The nanobody discussed here covers a patch of the aminoacrylate peracid reductase RutC made up of a short helix, a neighbouring strand and nearby loops, where acidic side chains lie beside polar and hydrophobic ones. All structures and outcomes below are computed predictions, and none has been measured.

Target sequence: MLDIKRIETNQRMSRVVQCNGFTFLGGQTATDRTQDIKGQTAQVLAKIDNFLAQAGLDKTRILTAQVWLSDIQADFAGMNEVWDAWAPEGHAPARATVESRLAAPDLLVEITVVAAG

Starting nanobody: QVQLQESGGGLVQPGGSLRLSCAASGLLSPHVIMSWYRQAPGKERELVATTRSRTGLTQYADSVKGRFTISRDNAKNTVSLQMNSLKPEDTAVYYCNLKDSINFEEYEYWGQGTQVTVSS

The predicted pose of the binder on its target:
Amino acid sequence: MLDIKRIETNQRMSRVVQCNGFTFLGGQTATDRTQDIKGQTAQVLAKIDNFLAQAGLDKTRILTAQVWLSDIQADFAGMNEVWDAWAPEGHAPARATVESRLAAPDLLVEITVVAAG
Amino acid sequence: QVQLQESGGGLVQPGGSLRLSCAASGLLSPHVIMSWYRQAPGKERELVATTRSRTGLTQYADSVKGRFTISRDNAKNTVSLQMNSLKPEDTAVYYCNLKDSINFEEYEYWGQGTQVTVSS
Repeated sequence: MLDIKRIETNQRMSRVVQCNGFTFLGGQTATDRTQDIKGQTAQVLAKIDNFLAQAGLDKTRILTAQVWLSDIQADFAGMNEVWDAWAPEGHAPARATVESRLAAPDLLVEITVVAAG
Repeated sequence: QVQLQESGGGLVQPGGSLRLSCAASGLLSPHVIMSWYRQAPGKERELVATTRSRTGLTQYADSVKGRFTISRDNAKNTVSLQMNSLKPEDTAVYYCNLKDSINFEEYEYWGQGTQVTVSS
């Protein structure tokens, strides 16, 4: 029987789920949506760092990352500028970046990750 | 090679209105982001409003929400800022800004600025 641990759970979702040596984070979006792509990406990555820390992990443990951009042609470079400064040297995750409509029109980026541990 | 031409600044009484215009020339992608910034004497340049060509998203500084409207003329790569209910604190040089992404590299361009003065 696999043990499942959950962090910050409400009726709709858990922000973090751990099972079988994997930690799954929910999709993260910016709180201050008035910021441009660089500001929103920085907020998202800071949230990821915080949730990983709550799970006893850090960004060097990230296995996969899925990035959604609402306007990939306008924002791919700006998102990557912030991502590249944040990404752990030698431990970059398996990353996919695609365009998608997000839950609100002022959300520019959403990121979910899976980590080992 | 991209050039921005601003117009529409001037002197206006408090409570009045002005419409700024910025025309972009040169080769532009369909994914440009056009913005208005302003700078009052002795203060830092601040973002006023922005619009995205592809999505139509508009964003405003808190100090101008409900009073200013950014809009785009699709035919001429022109962005406008309709400024209503003007206050003395709106006095500043207003700058047009354009960001374009070509081959996933960002390019940023600035206009020369247009003066807006709100006084009795």

Residues are numbered sequentially along each chain, not by an antibody scheme. Mutations are always in the binder, whose binding loops are CDR1, CDR2 and CDR3. Each candidate is made from, and compared with, the incumbent: the best design so far, initially the starting nanobody.

## Candidate 1

Leu57 in CDR2 rests against target Asp106, and Phe104 in CDR3 against target Phe76. What follows from Leu57Tyr with Phe104Ala?

Result: Computed binding goes down sharply, and no reliable pose emerges. Alanine removes an aromatic ring while tyrosine adds bulk elsewhere; either could spoil the fit.

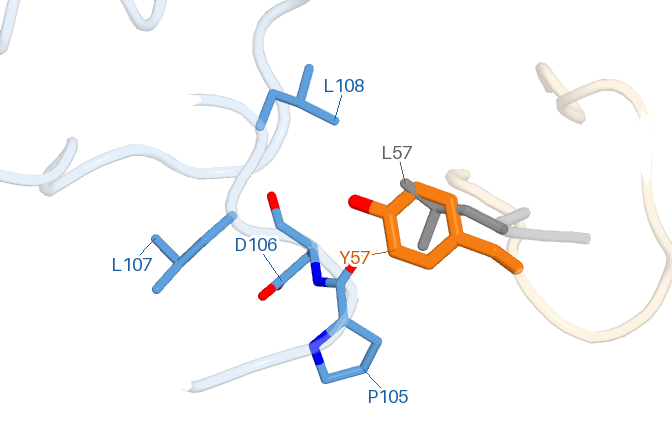
Leu57Tyr, overlaid on the incumbent's pose near target Pro105, Asp106 and Leu108, with the old side chain gray, the new one orange and target residues blue. Here and below, any dashes link polar atoms that lie close in one sampled model; some don't hold up in repeat predictions, and the text doesn't count them.

## Candidate 2

His31 in CDR1 packs against and hydrogen-bonds to target Gln73, while Ile33 grazes target Ala74 and Asp75. In CDR2, Arg54 hydrogen-bonds to the target's Ser70 backbone and forms a salt bridge with its Glu99; Thr55 has no lasting contact. How do His31Tyr, Ile33Val, Arg54Lys and Thr55Asn fare?

Result: The candidate comes out behind in the prediction. Its placement is uncertain, so the contacts cannot identify a cause.

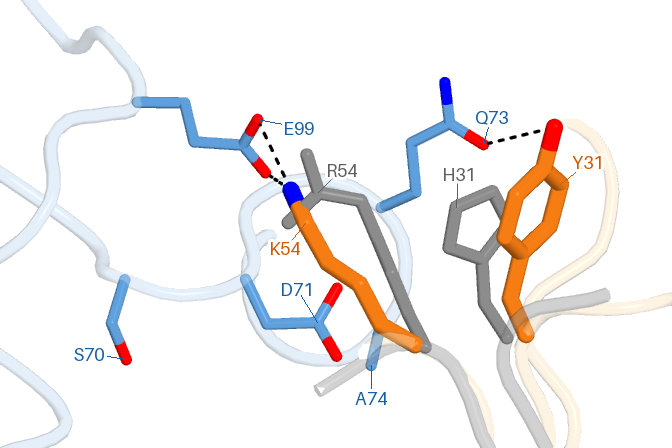
Arg54Lys and His31Tyr near target Ser70, Gln73 and Glu99.

## Candidate 3

In CDR3, Phe104 leans on target Phe76 and Glu106 on target Ala77. What do Phe104Ile and Glu106Tyr do?

Result: The pair is predicted to be harmful, and the pose is unresolved. Isoleucine stays hydrophobic but may match Phe76 less well than a flat ring; the tyrosine could also be responsible.

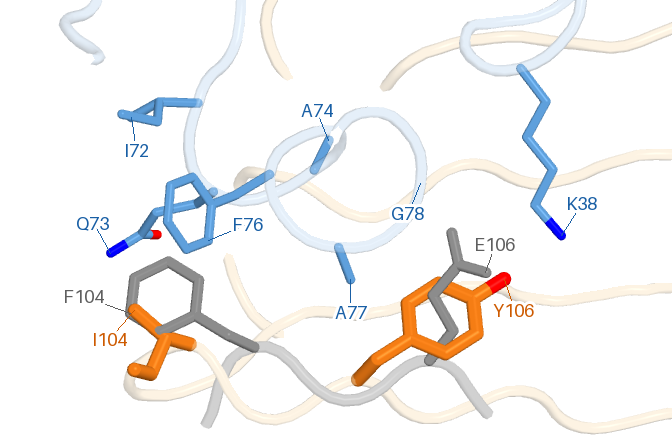
Glu106Tyr and Phe104Ile near target Phe76 and Ala77.

## Candidate 4

Arg54 links the target's Ser70 backbone and Glu99, whereas Asn103 in CDR3 has no stable partner. How does Arg54Lys with Asn103Gly compare?

Result: The modelled interface deteriorates, leaving no dependable pose. Lysine keeps the charge but lacks arginine's broad hydrogen-bonding group, and glycine may loosen CDR3.

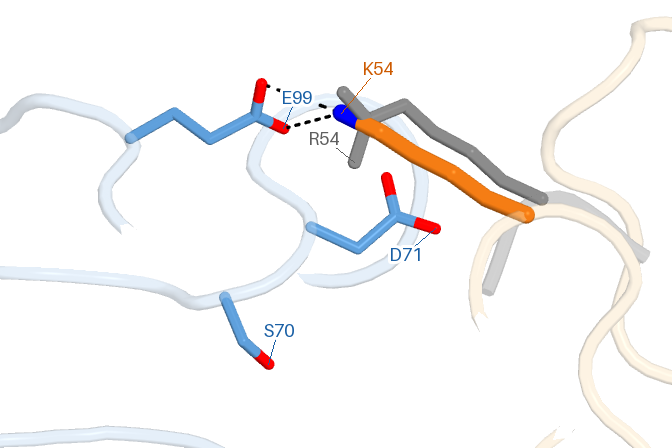
Arg54Lys near target Ser70, Asp71 and Glu99.

## Candidate 5

His31 contacts target Gln73, and Arg54 target Ser70 and Glu99; Thr55 and Thr58 in CDR2 hold nothing steadily. What is expected of His31Tyr, Arg54Lys, Thr55Asn and Thr58Leu?

Result: Computed binding goes down. Tyr31 packs against Gln73 without the hydrogen bond. Lys54 keeps the Glu99 salt bridge and touches target Asp71, but loses the bond to Ser70. Asn55 and Leu58 find no partners. Lysine may be an incomplete substitute for arginine, though it is not tested alone.

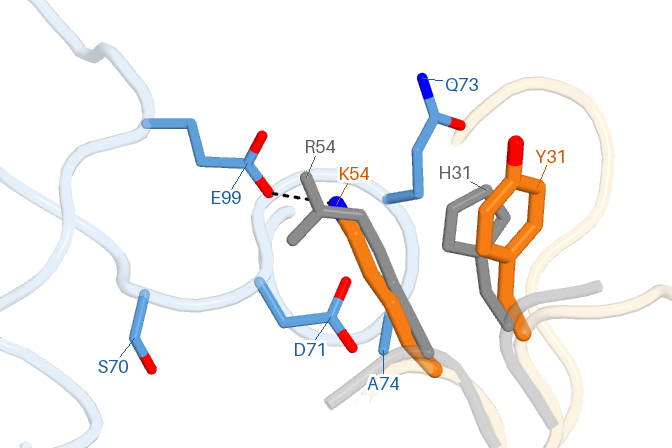
Arg54Lys and His31Tyr beside target Asp71, Gln73 and Glu99.

## Candidate 6

Leu57 sits against target Asp106 and Phe104 against target Phe76. Where do Leu57Ile and Phe104His leave the design?

Result: It comes out far behind in the prediction, without a trustworthy pose. Isoleucine branches closer to the backbone and histidine is smaller and more polar, so either may disturb the packing.

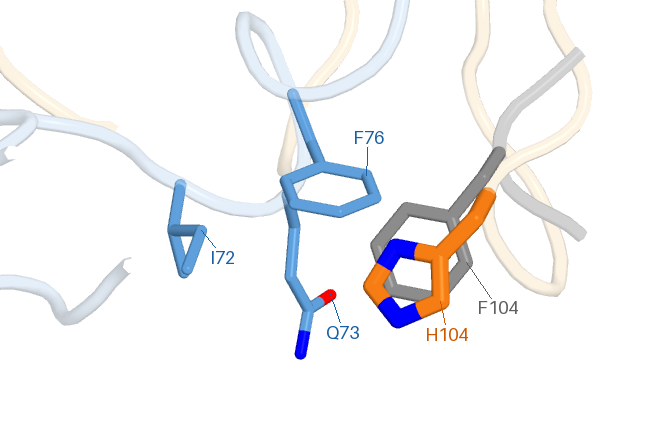
Phe104His near target Ile72, Gln73 and Phe76.

## Candidate 7

Arg54 engages target Ser70 and Glu99, Leu57 target Asp106, and Phe104 target Phe76; Lys99 in CDR3 just brushes target Asp36. What happens with Arg54Lys, Leu57Phe, Lys99Arg and Phe104Trp?

Result: The modelled interface deteriorates severely, and the binder cannot be placed with confidence. Each mutation keeps its charge or hydrophobic character, which suggests that shape matters too.

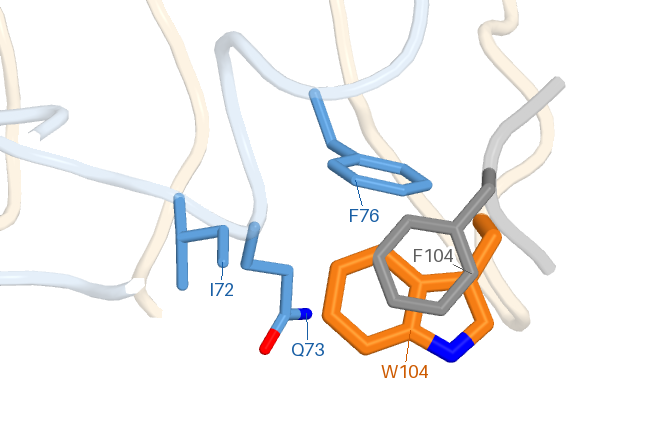
Phe104Trp beside target Ile72, Gln73 and Phe76.

## Candidate 8

His31 both packs against target Gln73 and hydrogen-bonds to it. What does His31Tyr do by itself?

Result: Computed binding goes up, and this candidate becomes the incumbent. Tyr31 keeps the packing but not the hydrogen bond. Its larger ring may cover Gln73 well enough to outweigh that loss. The setbacks of candidates 2 and 5 therefore probably arise from their other mutations or the combinations.

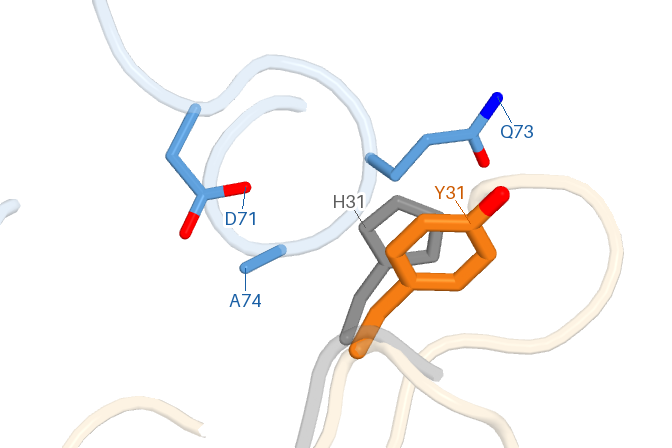
His31Tyr near target Asp71, Gln73 and Ala74.

## Candidate 9

Gln59 in CDR2 hydrogen-bonds to the target's Arg33 backbone. Lys99 now forms a salt bridge with target Asp36, close to the like-charged target Lys38. How do Gln59Leu and Lys99Asn fare?

Result: Together they are predicted to be very harmful, and no pose is reliable. Leucine's side chain cannot hydrogen-bond and asparagine has no charge, which may cost more than relieving the repulsion gains.

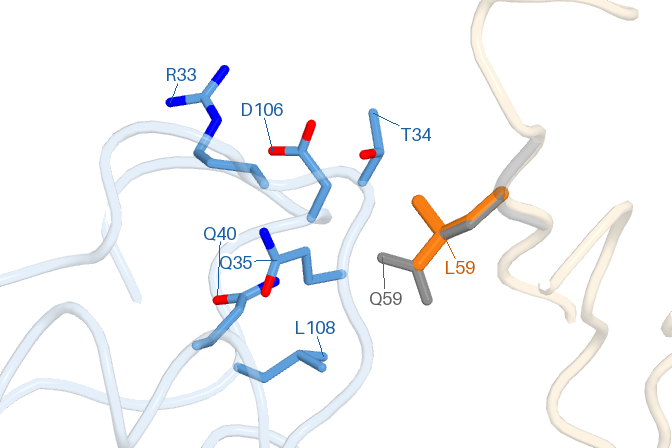
Gln59Leu, overlaid on the incumbent's pose near target Arg33, Thr34 and Gln35.

## Candidate 10

Tyr31 lies against target Gln73, and Leu57 now against target Pro105 and Asp106. What comes of Tyr31Glu with Leu57Ile?

Result: Computed binding drops steeply, with the pose left uncertain. Glutamate replaces a ring with negative charge near an acidic surface, a plausible penalty, though the isoleucine may contribute.

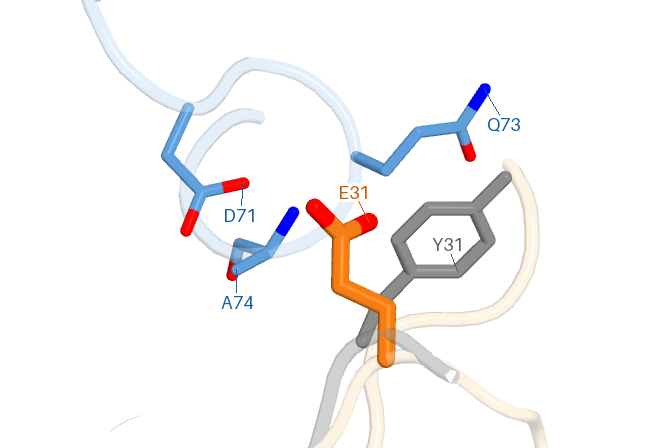
Tyr31Glu, overlaid on the incumbent's pose near target Asp71, Gln73 and Ala74.

## Candidate 11

Arg54 now forms salt bridges with target Asp71 and Glu99, and Leu57 covers target Pro105 and Asp106. In CDR3, Ser101 hydrogen-bonds to the target's Gln73 backbone, and Glu106 skims its Lys38 and Ala77. What is the effect of Arg54Lys, Leu57His, Ser101Gly and Glu106Asp?

Result: The candidate falls far behind in the prediction and has no settled placement. Altering salt bridges, packing and a hydrogen bond together leaves the cause open.

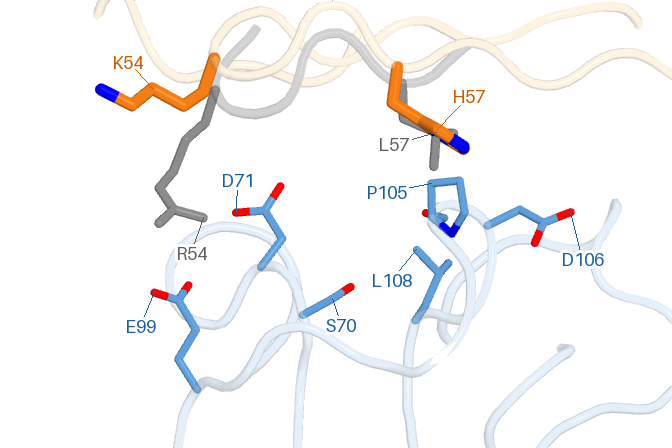
Arg54Lys and Leu57His, overlaid on the incumbent's pose near target Asp71, Glu99, Pro105 and Asp106.

## Candidate 12

Tyr31 touches target Gln73, Leu57 target Pro105 and Asp106, Gln59 the target's Arg33 backbone, and Phe104 target Gln73 and Phe76. How do Tyr31Ser, Leu57Lys, Gln59Asn and Phe104Trp compare?

Result: The modelled interface deteriorates greatly, and no convincing pose remains. Lysine might have paired with Asp106, but any benefit seems outweighed by changes to the packing.

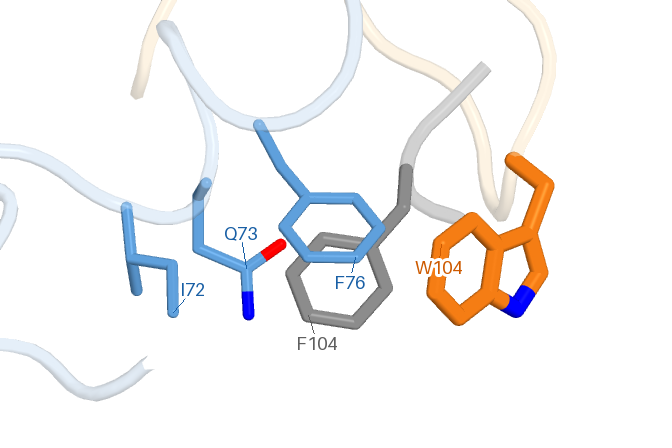
Phe104Trp, overlaid on the incumbent's pose near target Ile72, Gln73 and Phe76.

## Candidate 13

Tyr31 packs against target Gln73 and Leu57 against target Pro105 and Asp106. Arg54 pairs with target Asp71 and Glu99, and Lys99 with target Asp36. What about Tyr31Pro, Arg54Lys, Leu57Val and Lys99Ile?

Result: The set is predicted to be strongly harmful, with no credible pose. Proline restricts the backbone, valine shortens a packing side chain and isoleucine removes a charge; any could matter.

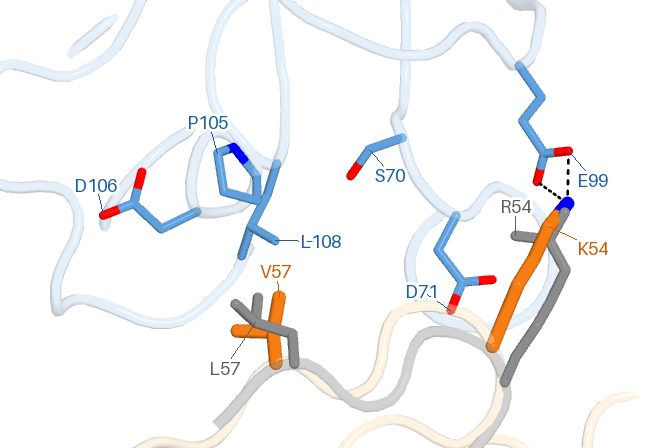
Arg54Lys and Leu57Val near target Asp71, Glu99, Pro105 and Asp106.

## Candidate 14

In CDR1, Tyr31 rests on target Gln73 and Ile33 now on target Ala74. What do Tyr31Phe and Ile33Val produce?

Result: Computed binding goes down a long way, and the pose is in doubt. Only a hydroxyl and a methylene are removed, hinting that CDR1 fits closely, but their effects cannot be separated.

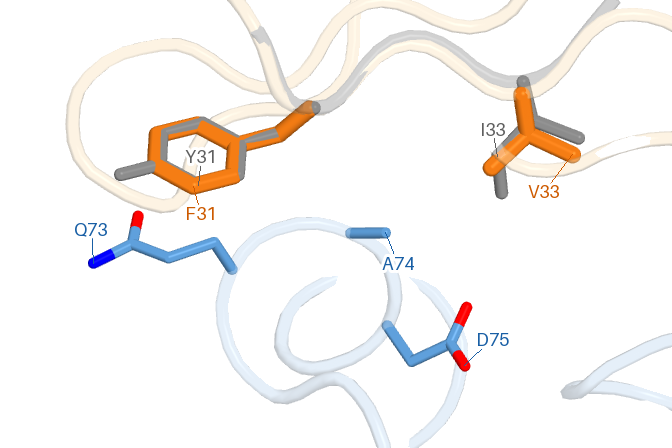
Tyr31Phe and Ile33Val near target Gln73, Ala74 and Asp75.

## Candidate 15

Ile33 makes a hydrophobic contact with target Ala74. How does Ile33His fare alone?

Result: It comes out well behind in the prediction, and the binder has no assured placement. With the surrounding residues as they are, a polar ring probably cannot reproduce isoleucine's fit against Ala74.

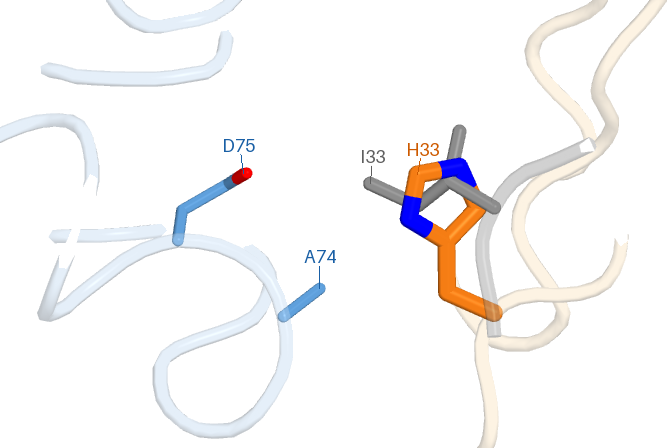
Ile33His near target Ala74 and Asp75.

## Candidate 16

Tyr31, Ser101 and Phe104 all meet target Gln73, Phe104 also meets target Phe76, and Leu57 lies on target Pro105 and Asp106. What follows from Tyr31Ser, Leu57Phe, Ser101Thr and Phe104Glu?

Result: The modelled interface deteriorates drastically, and its geometry is unreliable. Stripping aromatic rings from around Gln73 and putting charge beside Phe76 are plausible causes.

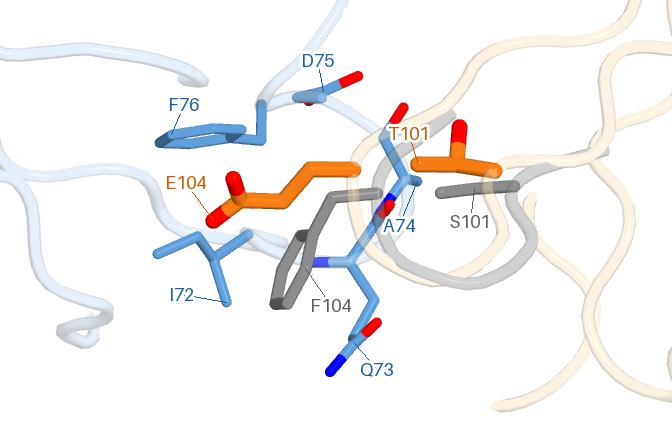
Phe104Glu and Ser101Thr, overlaid on the incumbent's pose near target Gln73 and Phe76.

## Candidate 17

Neither Thr58 in CDR2 nor Glu105 in CDR3 touches the target consistently. What do Thr58Leu and Glu105Lys do?

Result: The pair is predicted to be helpful, and both mutations pass into the new incumbent. Neither new residue makes a lasting contact, so contacts do not explain the gain. Added positive charge might suit this acidic patch from a distance.

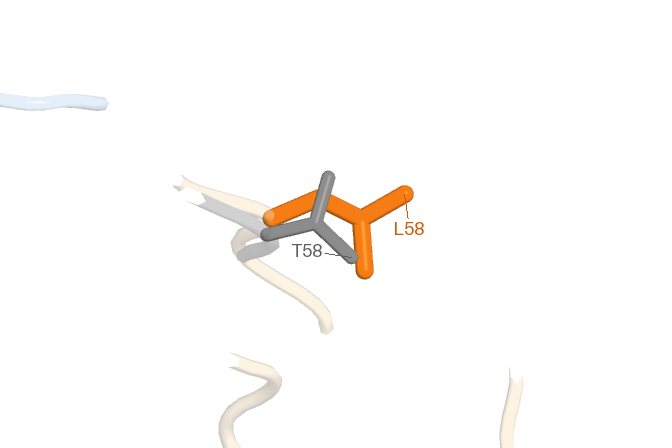
Thr58Leu, with no target residue close enough to be drawn.

## Candidate 18

Pro30 in CDR1 has no steady partner, Ile33 packs against target Ala74, and Ser101 hydrogen-bonds to the target's Gln73 backbone. Glu106 now forms a salt bridge with target Lys38 but lies near the like-charged target Glu81. How do Pro30Glu, Ile33His, Ser101Tyr and Glu106Leu fare?

Result: The modelled interface improves, and all four are carried forward. The pose shifts: His33 hydrogen-bonds to target Asp71 and Tyr101 packs against Gln73 and Ala74, while Glu30 and Leu106 make no stable contact. Tyr31 gains packing against target Ile72 and Glu99, plus a hydrogen bond to the latter. Lost are the contacts of Arg52 with target Leu108, Thr55 with Asp71, and Gln59 with the target's Arg33 backbone.

Ile33His alone was predicted to be very harmful, so context evidently matters. Tyr101 may take over the packing against Ala74, freeing His33 for a polar role, but no mutation can be credited individually.

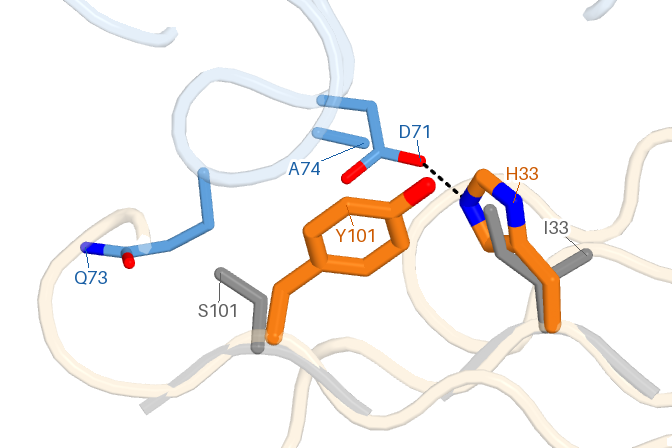
Ser101Tyr and Ile33His near target Asp71, Gln73 and Ala74, with the old binder overlaid on the new pose.

## Candidate 19

Tyr31 touches target Ile72, Gln73 and Glu99, hydrogen-bonding to the last. Arg54 packs against target Asp71 and pairs with Glu99, and Thr55 rests on target Ser70. Phe104 covers target Ile72, Gln73 and Phe76, its backbone hydrogen-bonding to Gln73. What happens with Tyr31Arg, Arg54Gly, Thr55Ile and Phe104Leu?

Result: Computed binding goes down sharply, and the incumbent stays. Arg31 forms a salt bridge with Glu99 but loses tyrosine's packing, and Gly54 merely grazes target Arg101. Ile55 still touches Ser70, while Leu104 keeps Gln73 and Phe76 but loses Ile72. The relocated salt bridge apparently cannot make up for the lost packing.

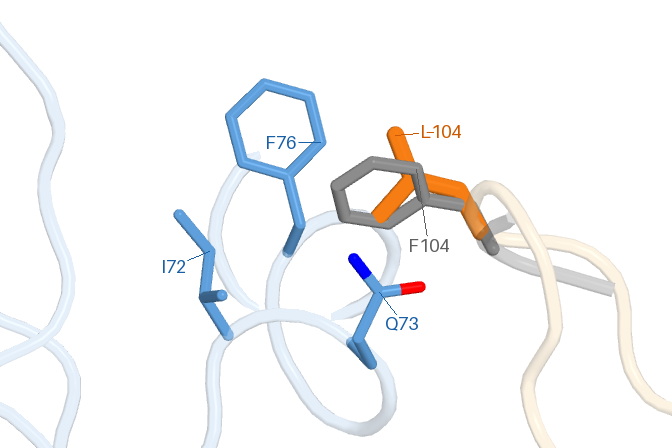
Phe104Leu near target Ile72, Gln73 and Phe76.

## The final design

Candidate 18 is the best overall, far ahead of the starting nanobody in the prediction and with a confidently modelled interface. It carries Pro30Glu, His31Tyr, Ile33His, Thr58Leu, Ser101Tyr, Glu105Lys and Glu106Leu.

Final sequence: QVQLQESGGGLVQPGGSLRLSCAASGLLSEYVHMSWYRQAPGKERELVATTRSRTGLLQYADSVKGRFTISRDNAKNTVSLQMNSLKPEDTAVYYCNLKDYINFKLYEYWGQGTQVTVSS

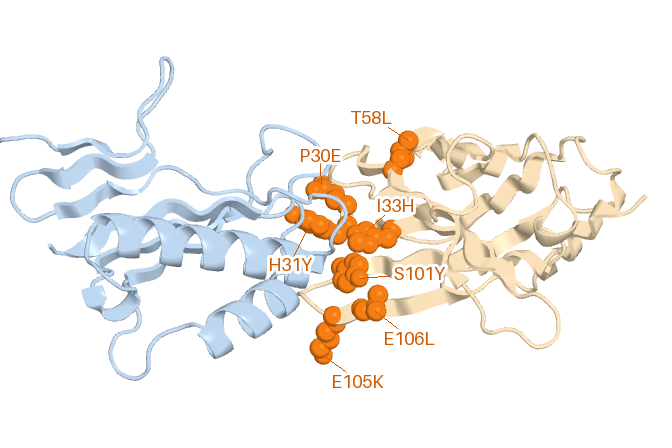
The whole final complex, with the target pale blue, the binder pale orange and side chains that differ from the start as orange spheres.

## What the predictions favor

The predictions favor aromatic side chains around the target's helix from Ile72 to Phe76. Binder Tyr31 covers Ile72 and Gln73, Tyr101 covers Gln73 and Ala74, and Phe104 reaches Ile72, Gln73 and Phe76. The backbones of binder Asn103 and Phe104 add hydrogen bonds to Gln73.

The target's acidic residues call for positive charges and hydrogen-bond donors: binder Arg52 for Asp71 and Asp75, Arg54 and Tyr31 for Glu99, and His33 for Asp71. Along the target's loops, binder Thr55 meets Ser70 and Leu57 fits against Pro105 and Asp106.

The predictions discourage replacing binder Arg54, Leu57, Phe104 or the acquired Tyr31, even with similar residues, although those replacements are only ever tested alongside other mutations. They also discourage histidine at binder position 33 as a lone change, since it is favored only in a combination that shifts the pose.